Engineer: The target is an ABM domain-containing protein from an unclassified Streptomyces.

Target sequence: MALAGGNRKTLGFSYSTTWEVHVPVLILFRWKGDPDQLIAAYDKELRHPSPREQPRRISHTCAKTRDGMVVVDVWESEEDFRAMMENPAFQQNLREAGTPKPDSVEVLPVHASIP

Starting nanobody, numbered sequentially along the chain: QVQLVESGGGLVQAGGSLRLSCAASGNISPIYSVGWYRQTPGSQRELVATIFLISGYNAGNTNYVDSVKGRFTISGDNAKNTVYLQMSSLKPEDTAVYYCNLKELLGGDPDDYDYWGQGTQVTVSS

Backbone model:
Amino acid sequence: MALAGGNRKTLGFSYSTTWEVHVPVLILFRWKGDPDQLIAAYDKELRHPSPREQPRRISHTCAKTRDGMVVVDVWESEEDFRAMMENPAFQQNLREAGTPKPDSVEVLPVHASIP
Amino acid sequence: QVQLVESGGGLVQAGGSLRLSCAASGNISPIYSVGWYRQTPGSQRELVATIFLISGYNAGNTNYVDSVKGRFTISGDNAKNTVYLQMSSLKPEDTAVYYCNLKELLGGDPDDYDYWGQGTQVTVSS
Repeated sequence: MALAGGNRKTLGFSYSTTWEVHVPVLILFRWKGDPDQLIAAYDKELRHPSPREQPRRISHTCAKTRDGMVVVDVWESEEDFRAMMENPAFQQNLREAGTPKPDSVEVLPVHASIP
Repeated sequence: QVQLVESGGGLVQAGGSLRLSCAASGNISPIYSVGWYRQTPGSQRELVATIFLISGYNAGNTNYVDSVKGRFTISGDNAKNTVYLQMSSLKPEDTAVYYCNLKELLGGDPDDYDYWGQGTQVTVSS
């Protein structure tokens, strides 16, 4: 069952040693507020360890919206995302940057991804 | 500001059951974790169980210390902002003050991301 729920290439996802499958997940973060202030806070966060230090994060995209800001992450699995969110060093970086609370977070299984 | 209120403690005979509740109020980040800890006099707080939570989405990721696996269950009710610890097959060594802890995992106040309740006493008689 090589195609179920996964990308078979460079993401380190193919098969577990059991029928356990780690499906990539899309995490959608939304902030409502002044878009320019939200982007400025986001840019301040980038002065800390970069997303490239998160090998299980497939992509990270940030965009200004009409009434705020959105960030879309894709992770190799929800477990990998949870581990990063609970990492003390990552948490310290968020606190130092003063990252505001998002208004919502959604976790969605990835259906398709085209580079 | 997040406030936590524990309830559900009390006196129970060995082999009995209790359900602890941790009700959270205030402006809580949509992504957070809750842990139950316990403490006896003269000892450090011991982690008992954790649950990873996203508002509007039950992540369901839980962890337990070995001494309570199979006897205790942590669960969340996102609609009530409440986390439960269902304790079954209680033993005298489970006697302790139980505290809930909430850690906001994205957002906000660098000084107030880690919140504790006042604790609730659980006493298991032999």

All structures and binding changes here are computed, and none is confirmed by measurement.

For the first trial, what is the expected outcome of Ser33Arg + Tyr57Lys + Gly108Ser?

Analyst: Binding likely improves, so this becomes the parent sequence. The contacts don't explain the gain. In the binder's CDR2, Tyr57 hydrogen-bonds to target Glu78 and rests against it and Val107, whereas Lys57 only grazes Val107. Arg33 in CDR1 stays at the fringe of target Glu86, and Ser108 in CDR3 at the fringe of target Thr99 and Lys101.

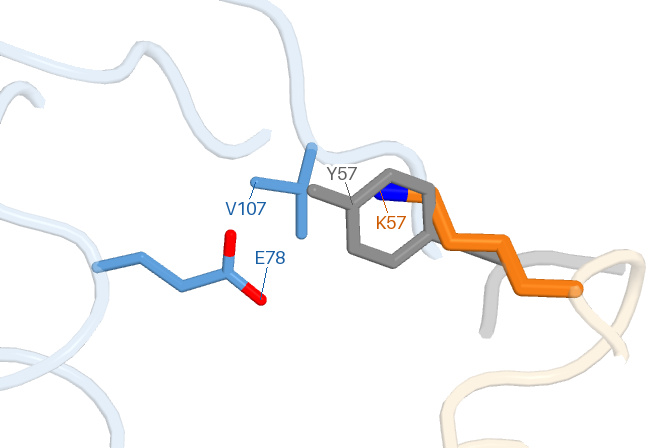
Tyr57Lys near target Glu78 and Val107, with the old side chain gray, the new one orange and target residues blue. Only one of the repeated predictions is pictured each time, with dashes for its possible hydrogen bonds; the text counts only contacts that most of the models share.

Engineer: Does Phe52Tyr + Ser108Asn help or harm binding?

Analyst: It is predicted to harm it badly. The binder's Phe52, in CDR2, lies across Arg82, Met85 and Glu86 on a target helix, while Tyr52 keeps only Arg82. The added hydroxyl may suit that partly greasy surface poorly. Asn108 gains a hydrogen bond to the target's Thr99 backbone, but the pair of edits is dropped.

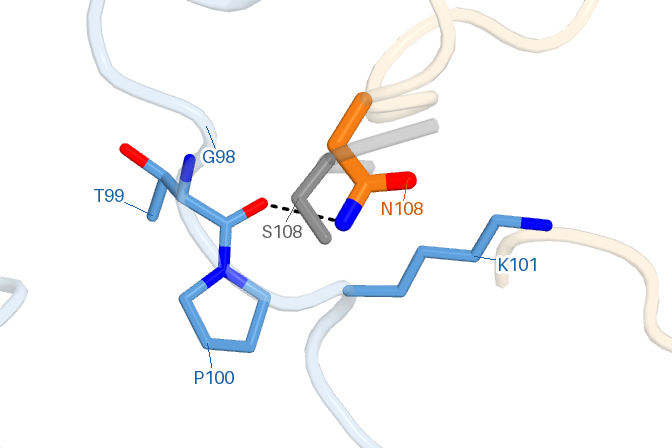
Ser108Asn beside target Gly98, Thr99, Pro100 and Lys101.

Engineer: Is binding stronger or weaker with Pro30Phe + Gly56Asn + Asn58Pro?

Analyst: Much weaker, by prediction, with no reliable binding arrangement. In the parent sequence, CDR1's Pro30 nestles against target Pro102, Ser104 and Val105, while binder positions 56 and 58 make no lasting contact. Phenylalanine may be too bulky there, though the CDR2 edits could also distort their loop.

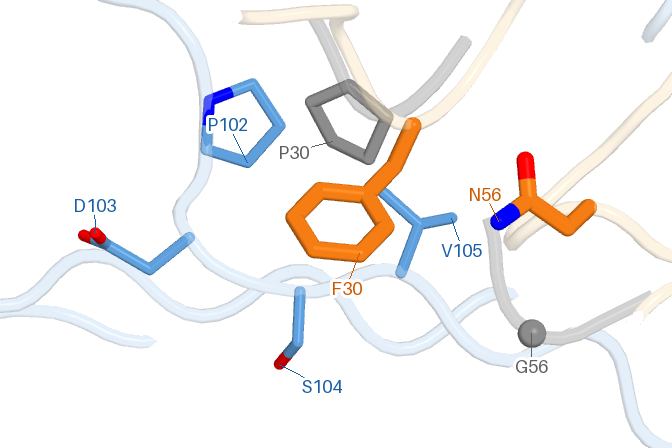
Pro30Phe and Gly56Asn, with target Pro102, Asp103, Ser104 and Val105.

Engineer: How should Ile31Asn + Ser55Thr + Ser108Asp compare with the parent sequence?

Analyst: Binding is likely severely impaired. The binder's Ile31 covers target Phe81, Met85 and Val105, a hydrophobic patch, and polar Asn31 retains only Val105. The binder shifts, with Thr55 hydrogen-bonding to target Glu78 and Asp108 to the target's Thr99 backbone, while CDR1 loses its hold on target Lys101 and Pro102. The new polar contacts apparently cannot replace the original fit.

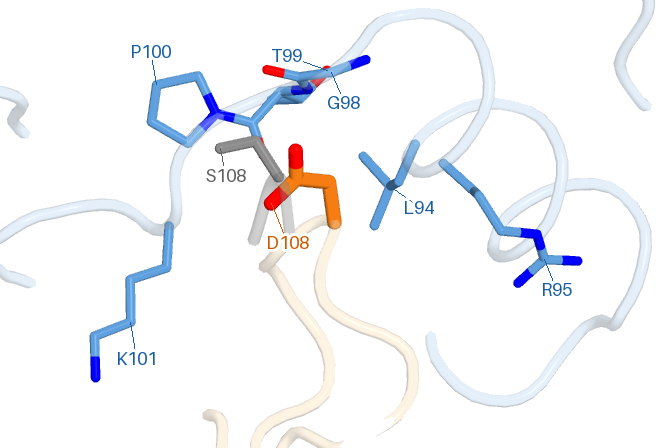
Ser108Asp near target Arg95, Gly98, Thr99 and Lys101.

Engineer: Would Pro30Ala + Gly107Arg + Pro110Lys help or hurt?

Analyst: It should hurt greatly, and no convincing complex emerges. Alanine offers less surface than the binder's Pro30 and frees its backbone. In CDR3, arginine replaces a glycine skimming target Thr99, Pro100 and Lys101, so crowding or charge repulsion is also plausible. The binder's Pro110 has no stable contact to lose.

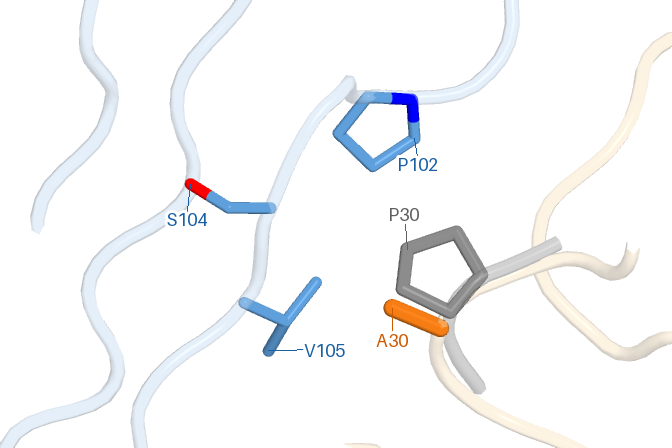
Pro30Ala against target Pro102, Ser104 and Val105.

Engineer: Stronger or weaker for Ser29Asn + Ile54Val?

Analyst: Far weaker in the prediction, again without a dependable placement. The binder's Ser29 leans on target Lys101, and its Ile54 on target Val105. Valine might fall short of its partner, or asparagine might disturb CDR1, but the contacts can't account for so large an effect.

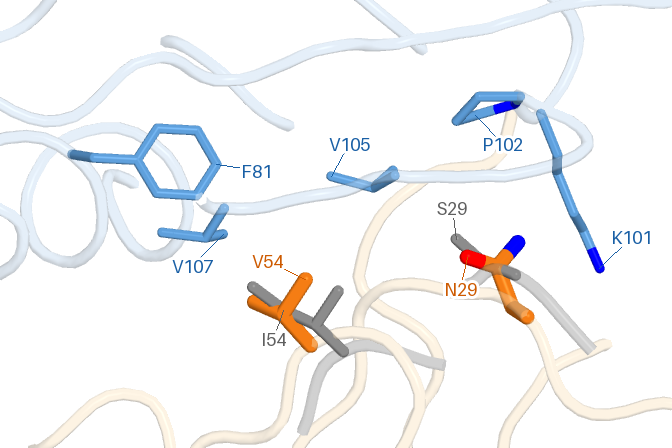
Ile54Val and Ser29Asn, with target Phe81, Lys101, Pro102, Val105 and Val107.

Engineer: What do you expect from Ser29Gly + Ile31Asn + Glu104Tyr?

Analyst: Binding is likely much poorer, and the binder finds no settled position. Glycine removes the side chain beside target Lys101, and asparagine again puts a polar group on the hydrophobic patch. Tyrosine also removes the charge that lets CDR3's Glu104 form a salt bridge with target Lys101. Any of these could contribute.

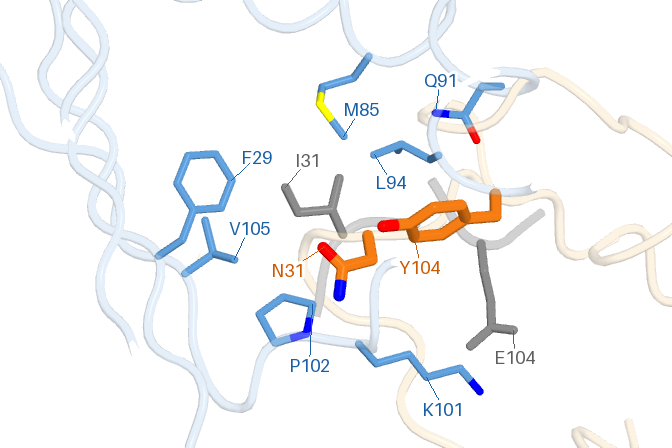
Ile31Asn and Glu104Tyr laid onto the earlier design's pose, near target Met85, Gln91, Lys101 and Val105.

Engineer: Tell me plainly whether Asn58Pro + Leu106Phe + Pro110Gly helps or harms.

Analyst: It is predicted to help, and becomes the parent sequence. CDR3's Leu106 sits in a pocket of target Phe29, Met85, Leu94 and Pro102. Phe106 keeps those and also reaches target Trp31, Phe90 and Thr99, as a larger ring filling an aromatic cavity might. It is the likeliest contributor, although binder Pro58 and Gly110, which have no steady contacts, could reshape their loops. Elsewhere, binder Ser55 gains a hydrogen bond to the target's Val105 backbone, and binder Asn61 leaves target Arg82.

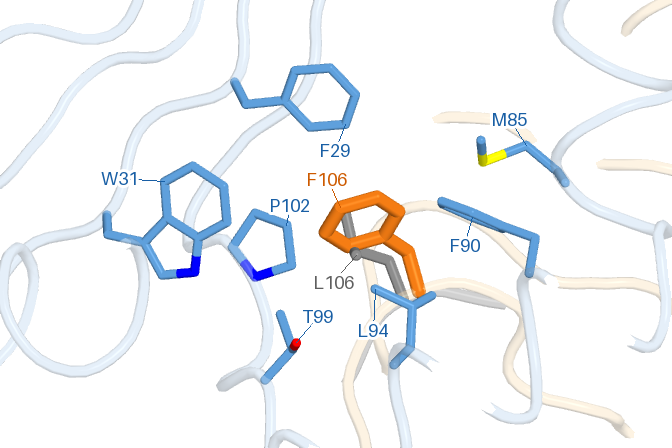
Leu106Phe among target Phe29, Trp31, Met85, Phe90, Leu94 and Pro102.

Engineer: Which word fits Ile31Gln + Arg33Asn + Leu105Arg, stronger or weaker?

Analyst: Weaker, by a wide computed margin, with no trustworthy pose. Glutamine makes the binder's position 31 polar. Binder Arg33 forms a salt bridge with target Glu86 in the current parent sequence, which neutral asparagine cannot do. The binder's Leu105 hydrogen-bonds to target Gln91 through its backbone, and a long charged side chain may unsettle that.

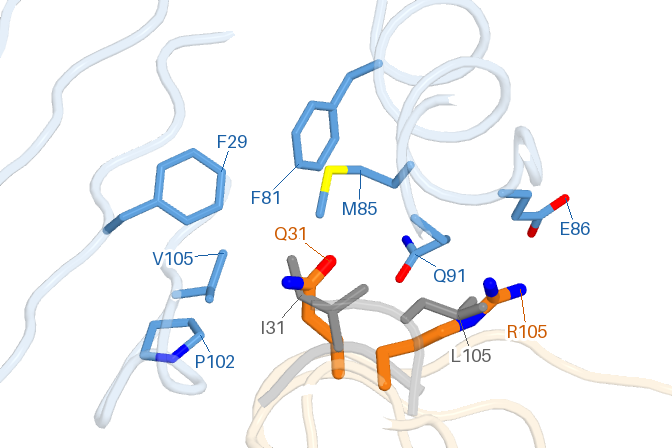
Leu105Arg and Ile31Gln near target Phe81, Met85, Glu86, Gln91 and Val105.

Engineer: What is the outlook for Ser29Asn + Leu105Ile + Ser108Asp?

Analyst: Binding is likely greatly impaired. Binder Asn29 still rests on target Lys101, but Ile105 touches target Gln91 without the backbone hydrogen bond, and Asp108 only brushes target Arg95 and Gly98. The binder's Phe106 loses target Trp31 and Phe90, and its Ile31 loses target Phe81. Edits on either side of the ring may be pulling it partly out of its pocket.

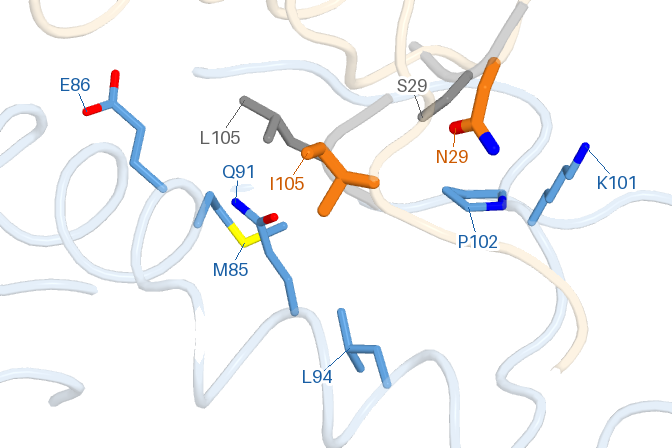
Leu105Ile and Ser29Asn near target Met85, Gln91, Leu94 and Lys101.

Engineer: Is Asn27Arg + Arg33Lys a help or a harm?

Analyst: A predicted help, and it is carried forward as the parent sequence. In CDR1, Arg27 keeps the backbone hydrogen bond to target Lys101 and adds a salt bridge with target Asp103. Lys33 preserves the bridge to target Glu86 and also packs against it. Binder Ser108 gains a backbone hydrogen bond with target Thr99. Matching the target's acidic residues plausibly helps, though neither edit is tested alone.

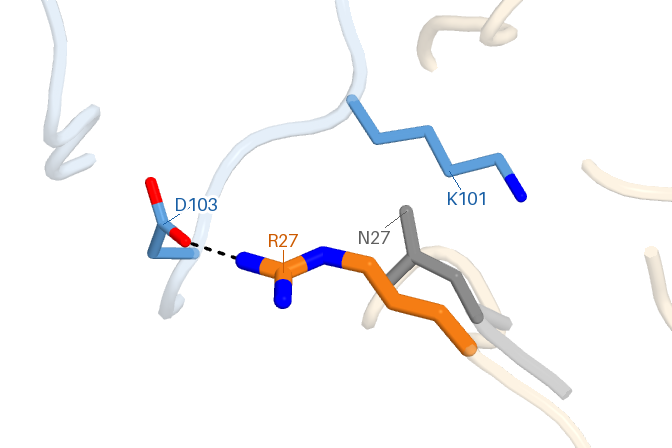
Asn27Arg beside target Lys101 and Asp103.

Engineer: Does Glu104Ser + Asp109Met make binding stronger or weaker?

Analyst: Much weaker, as modelled. The binder's Glu104 and Asp109 both form salt bridges with target Lys101, and both bridges vanish. Ser104 just grazes target Gln91, and Met109 target Arg95 and Gly98. Binder Arg27 also loses its bridge to target Asp103, and Phe106 loses target Phe90, suggesting that the acidic pair steadies the wider interface.

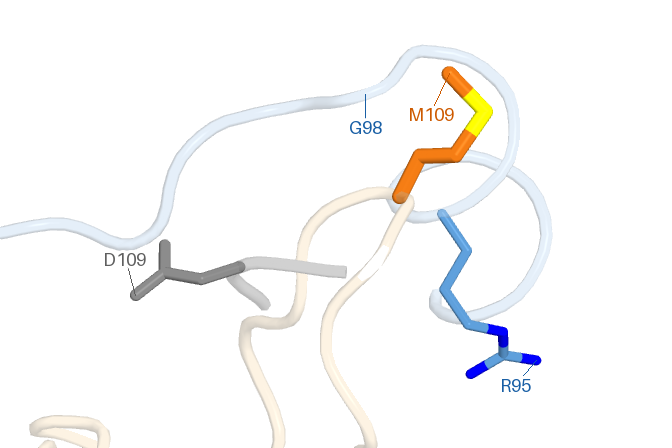
Asp109Met near target Arg95 and Gly98, with the old binder laid onto the new pose.

Engineer: Give me the expected outcome of Ile31Phe + Tyr113Phe.

Analyst: Binding likely falls sharply. Binder Phe31 keeps target Phe81 and Met85 but trades Val105 for Arg82. Binder Phe52 loses target Met85, and Lys33 no longer packs against target Glu86. In CDR3, Phe113 rests on target Arg95 just as tyrosine does. I suspect the bulkier ring at 31 crowds its neighbours, so shape may matter there as well as hydrophobicity.

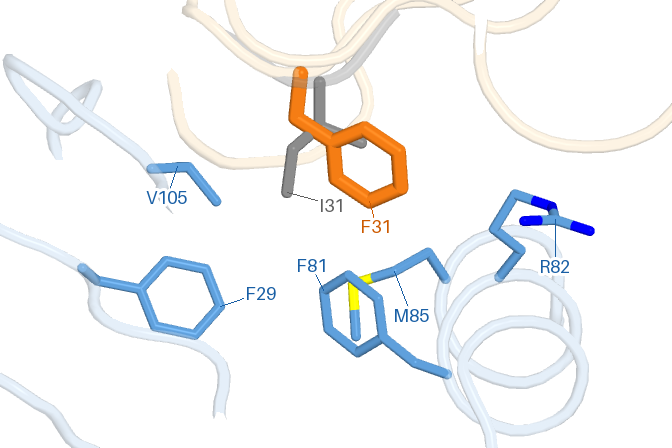
Ile31Phe among target Phe29, Phe81, Arg82, Met85 and Val105.

Engineer: Does Phe106Gln + Tyr113His help or harm?

Analyst: It is expected to harm binding. Binder Gln106 keeps target Phe29 and Pro102 but loses Trp31, Met85, Phe90 and Leu94, while His113 still lies against target Arg95. That points to position 106, where a polar amide probably fills the oily pocket less well than leucine or phenylalanine.

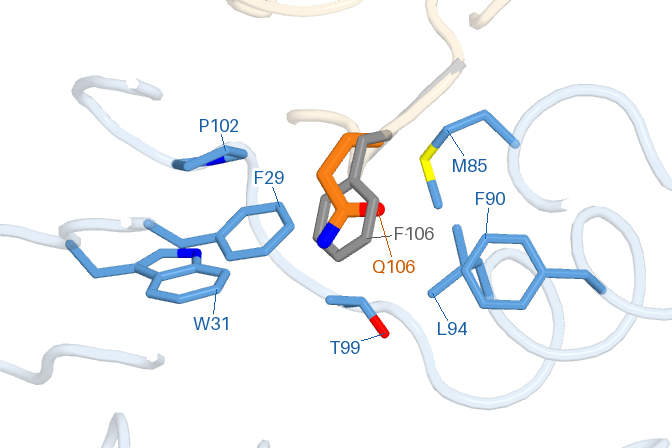
Phe106Gln among target Phe29, Trp31, Met85, Phe90, Leu94 and Pro102.

Engineer: And Leu105Phe + Ser108Arg + Asp109Glu, stronger or weaker?

Analyst: Far weaker, according to the prediction. Binder Phe105 keeps the hydrogen bond to target Gln91 and adds packing there and on Met85 and Glu86, but binder Phe52 loses Met85, and Phe106 loses target Trp31 and Phe90. Arg108 gives up the backbone bond to target Thr99. Glu109 leaves target Lys101, hydrogen-bonding to Gln92 and approaching the like-charged Glu96. Keeping the negative charge does not keep the salt bridge here.

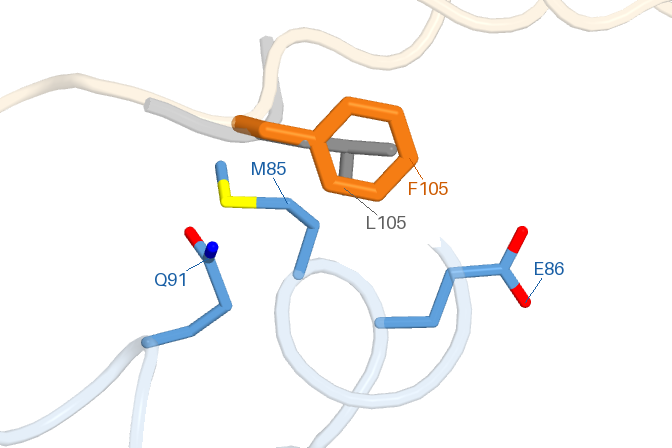
Leu105Phe beside target Met85, Glu86 and Gln91.

Engineer: How is Arg27Tyr + Gly107Ser + Asp109Ala expected to fare?

Analyst: Binding is likely impaired. Binder Tyr27 keeps the backbone bond to target Lys101, packs against it and hydrogen-bonds to the Pro102 backbone, but loses the salt bridge to Asp103. Ala109 exchanges its bridge with target Lys101 for contact with Arg95, and Ser107 stays peripheral. Binder Phe52, Phe106 and Ser108 lose target Met85, Phe90 and Thr99, respectively. The lost charge pairs are a plausible cause.

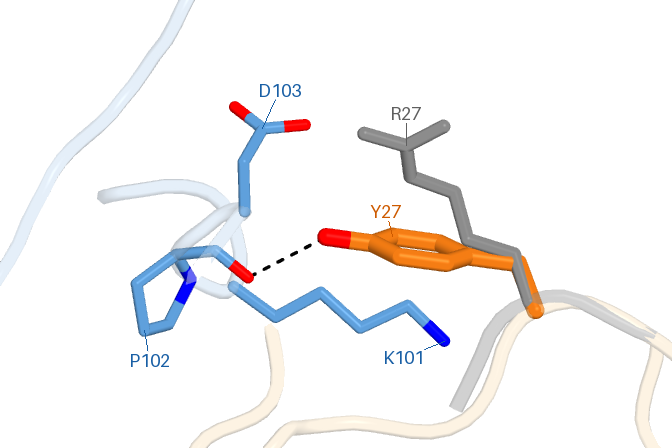
Arg27Tyr beside target Lys101, Pro102 and Asp103.

Engineer: Which design comes out best overall?

Analyst: The current parent sequence, which is the starting nanobody with Asn27Arg + Ser33Lys + Tyr57Lys + Asn58Pro + Leu106Phe + Gly108Ser + Pro110Gly. It is predicted to bind far better than the start, with a confidently modelled interface.

Final sequence: QVQLVESGGGLVQAGGSLRLSCAASGRISPIYKVGWYRQTPGSQRELVATIFLISGKPAGNTNYVDSVKGRFTISGDNAKNTVYLQMSSLKPEDTAVYYCNLKELFGSDGDDYDYWGQGTQVTVSS

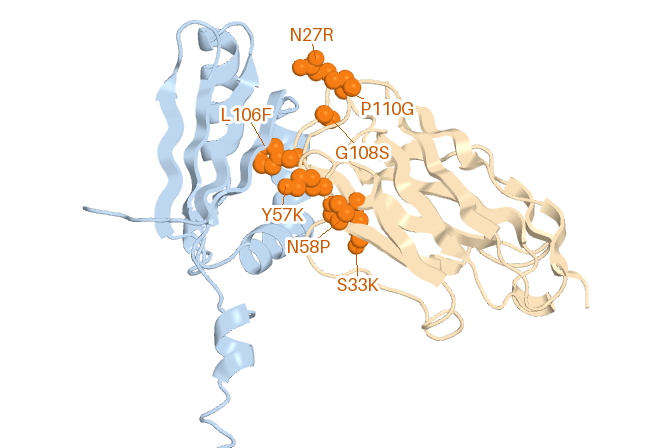
The final complex, with the target pale blue, the binder pale orange and side chains that differ from the start as orange spheres.

Engineer: What does this target want from a binder?

Analyst: The predictions favor a hydrophobic centre ringed by matched charges, though every trial combines edits, so single positions remain inferences. At the centre, an aromatic binder Phe106 fills the pocket of target Phe29, Trp31, Met85, Phe90, Leu94 and Pro102. Binder Pro30, Ile31, Phe52 and Ile54 cover the adjoining surface around target Phe81, Met85 and Val105.

Around that, they favor positive side chains at binder positions 27 and 33, facing target Asp103 and Glu86, and binder Glu104 and Asp109 paired with target Lys101. Binder Leu105 and a small Ser108 supply backbone hydrogen bonds to target Gln91 and Thr99.

They argue against polar residues at binder positions 31 and 106, extra bulk at 30, 31 or 52, and loss of the salt bridges. New contacts at the rim tend not to pay off when the central hydrophobic residues lose theirs.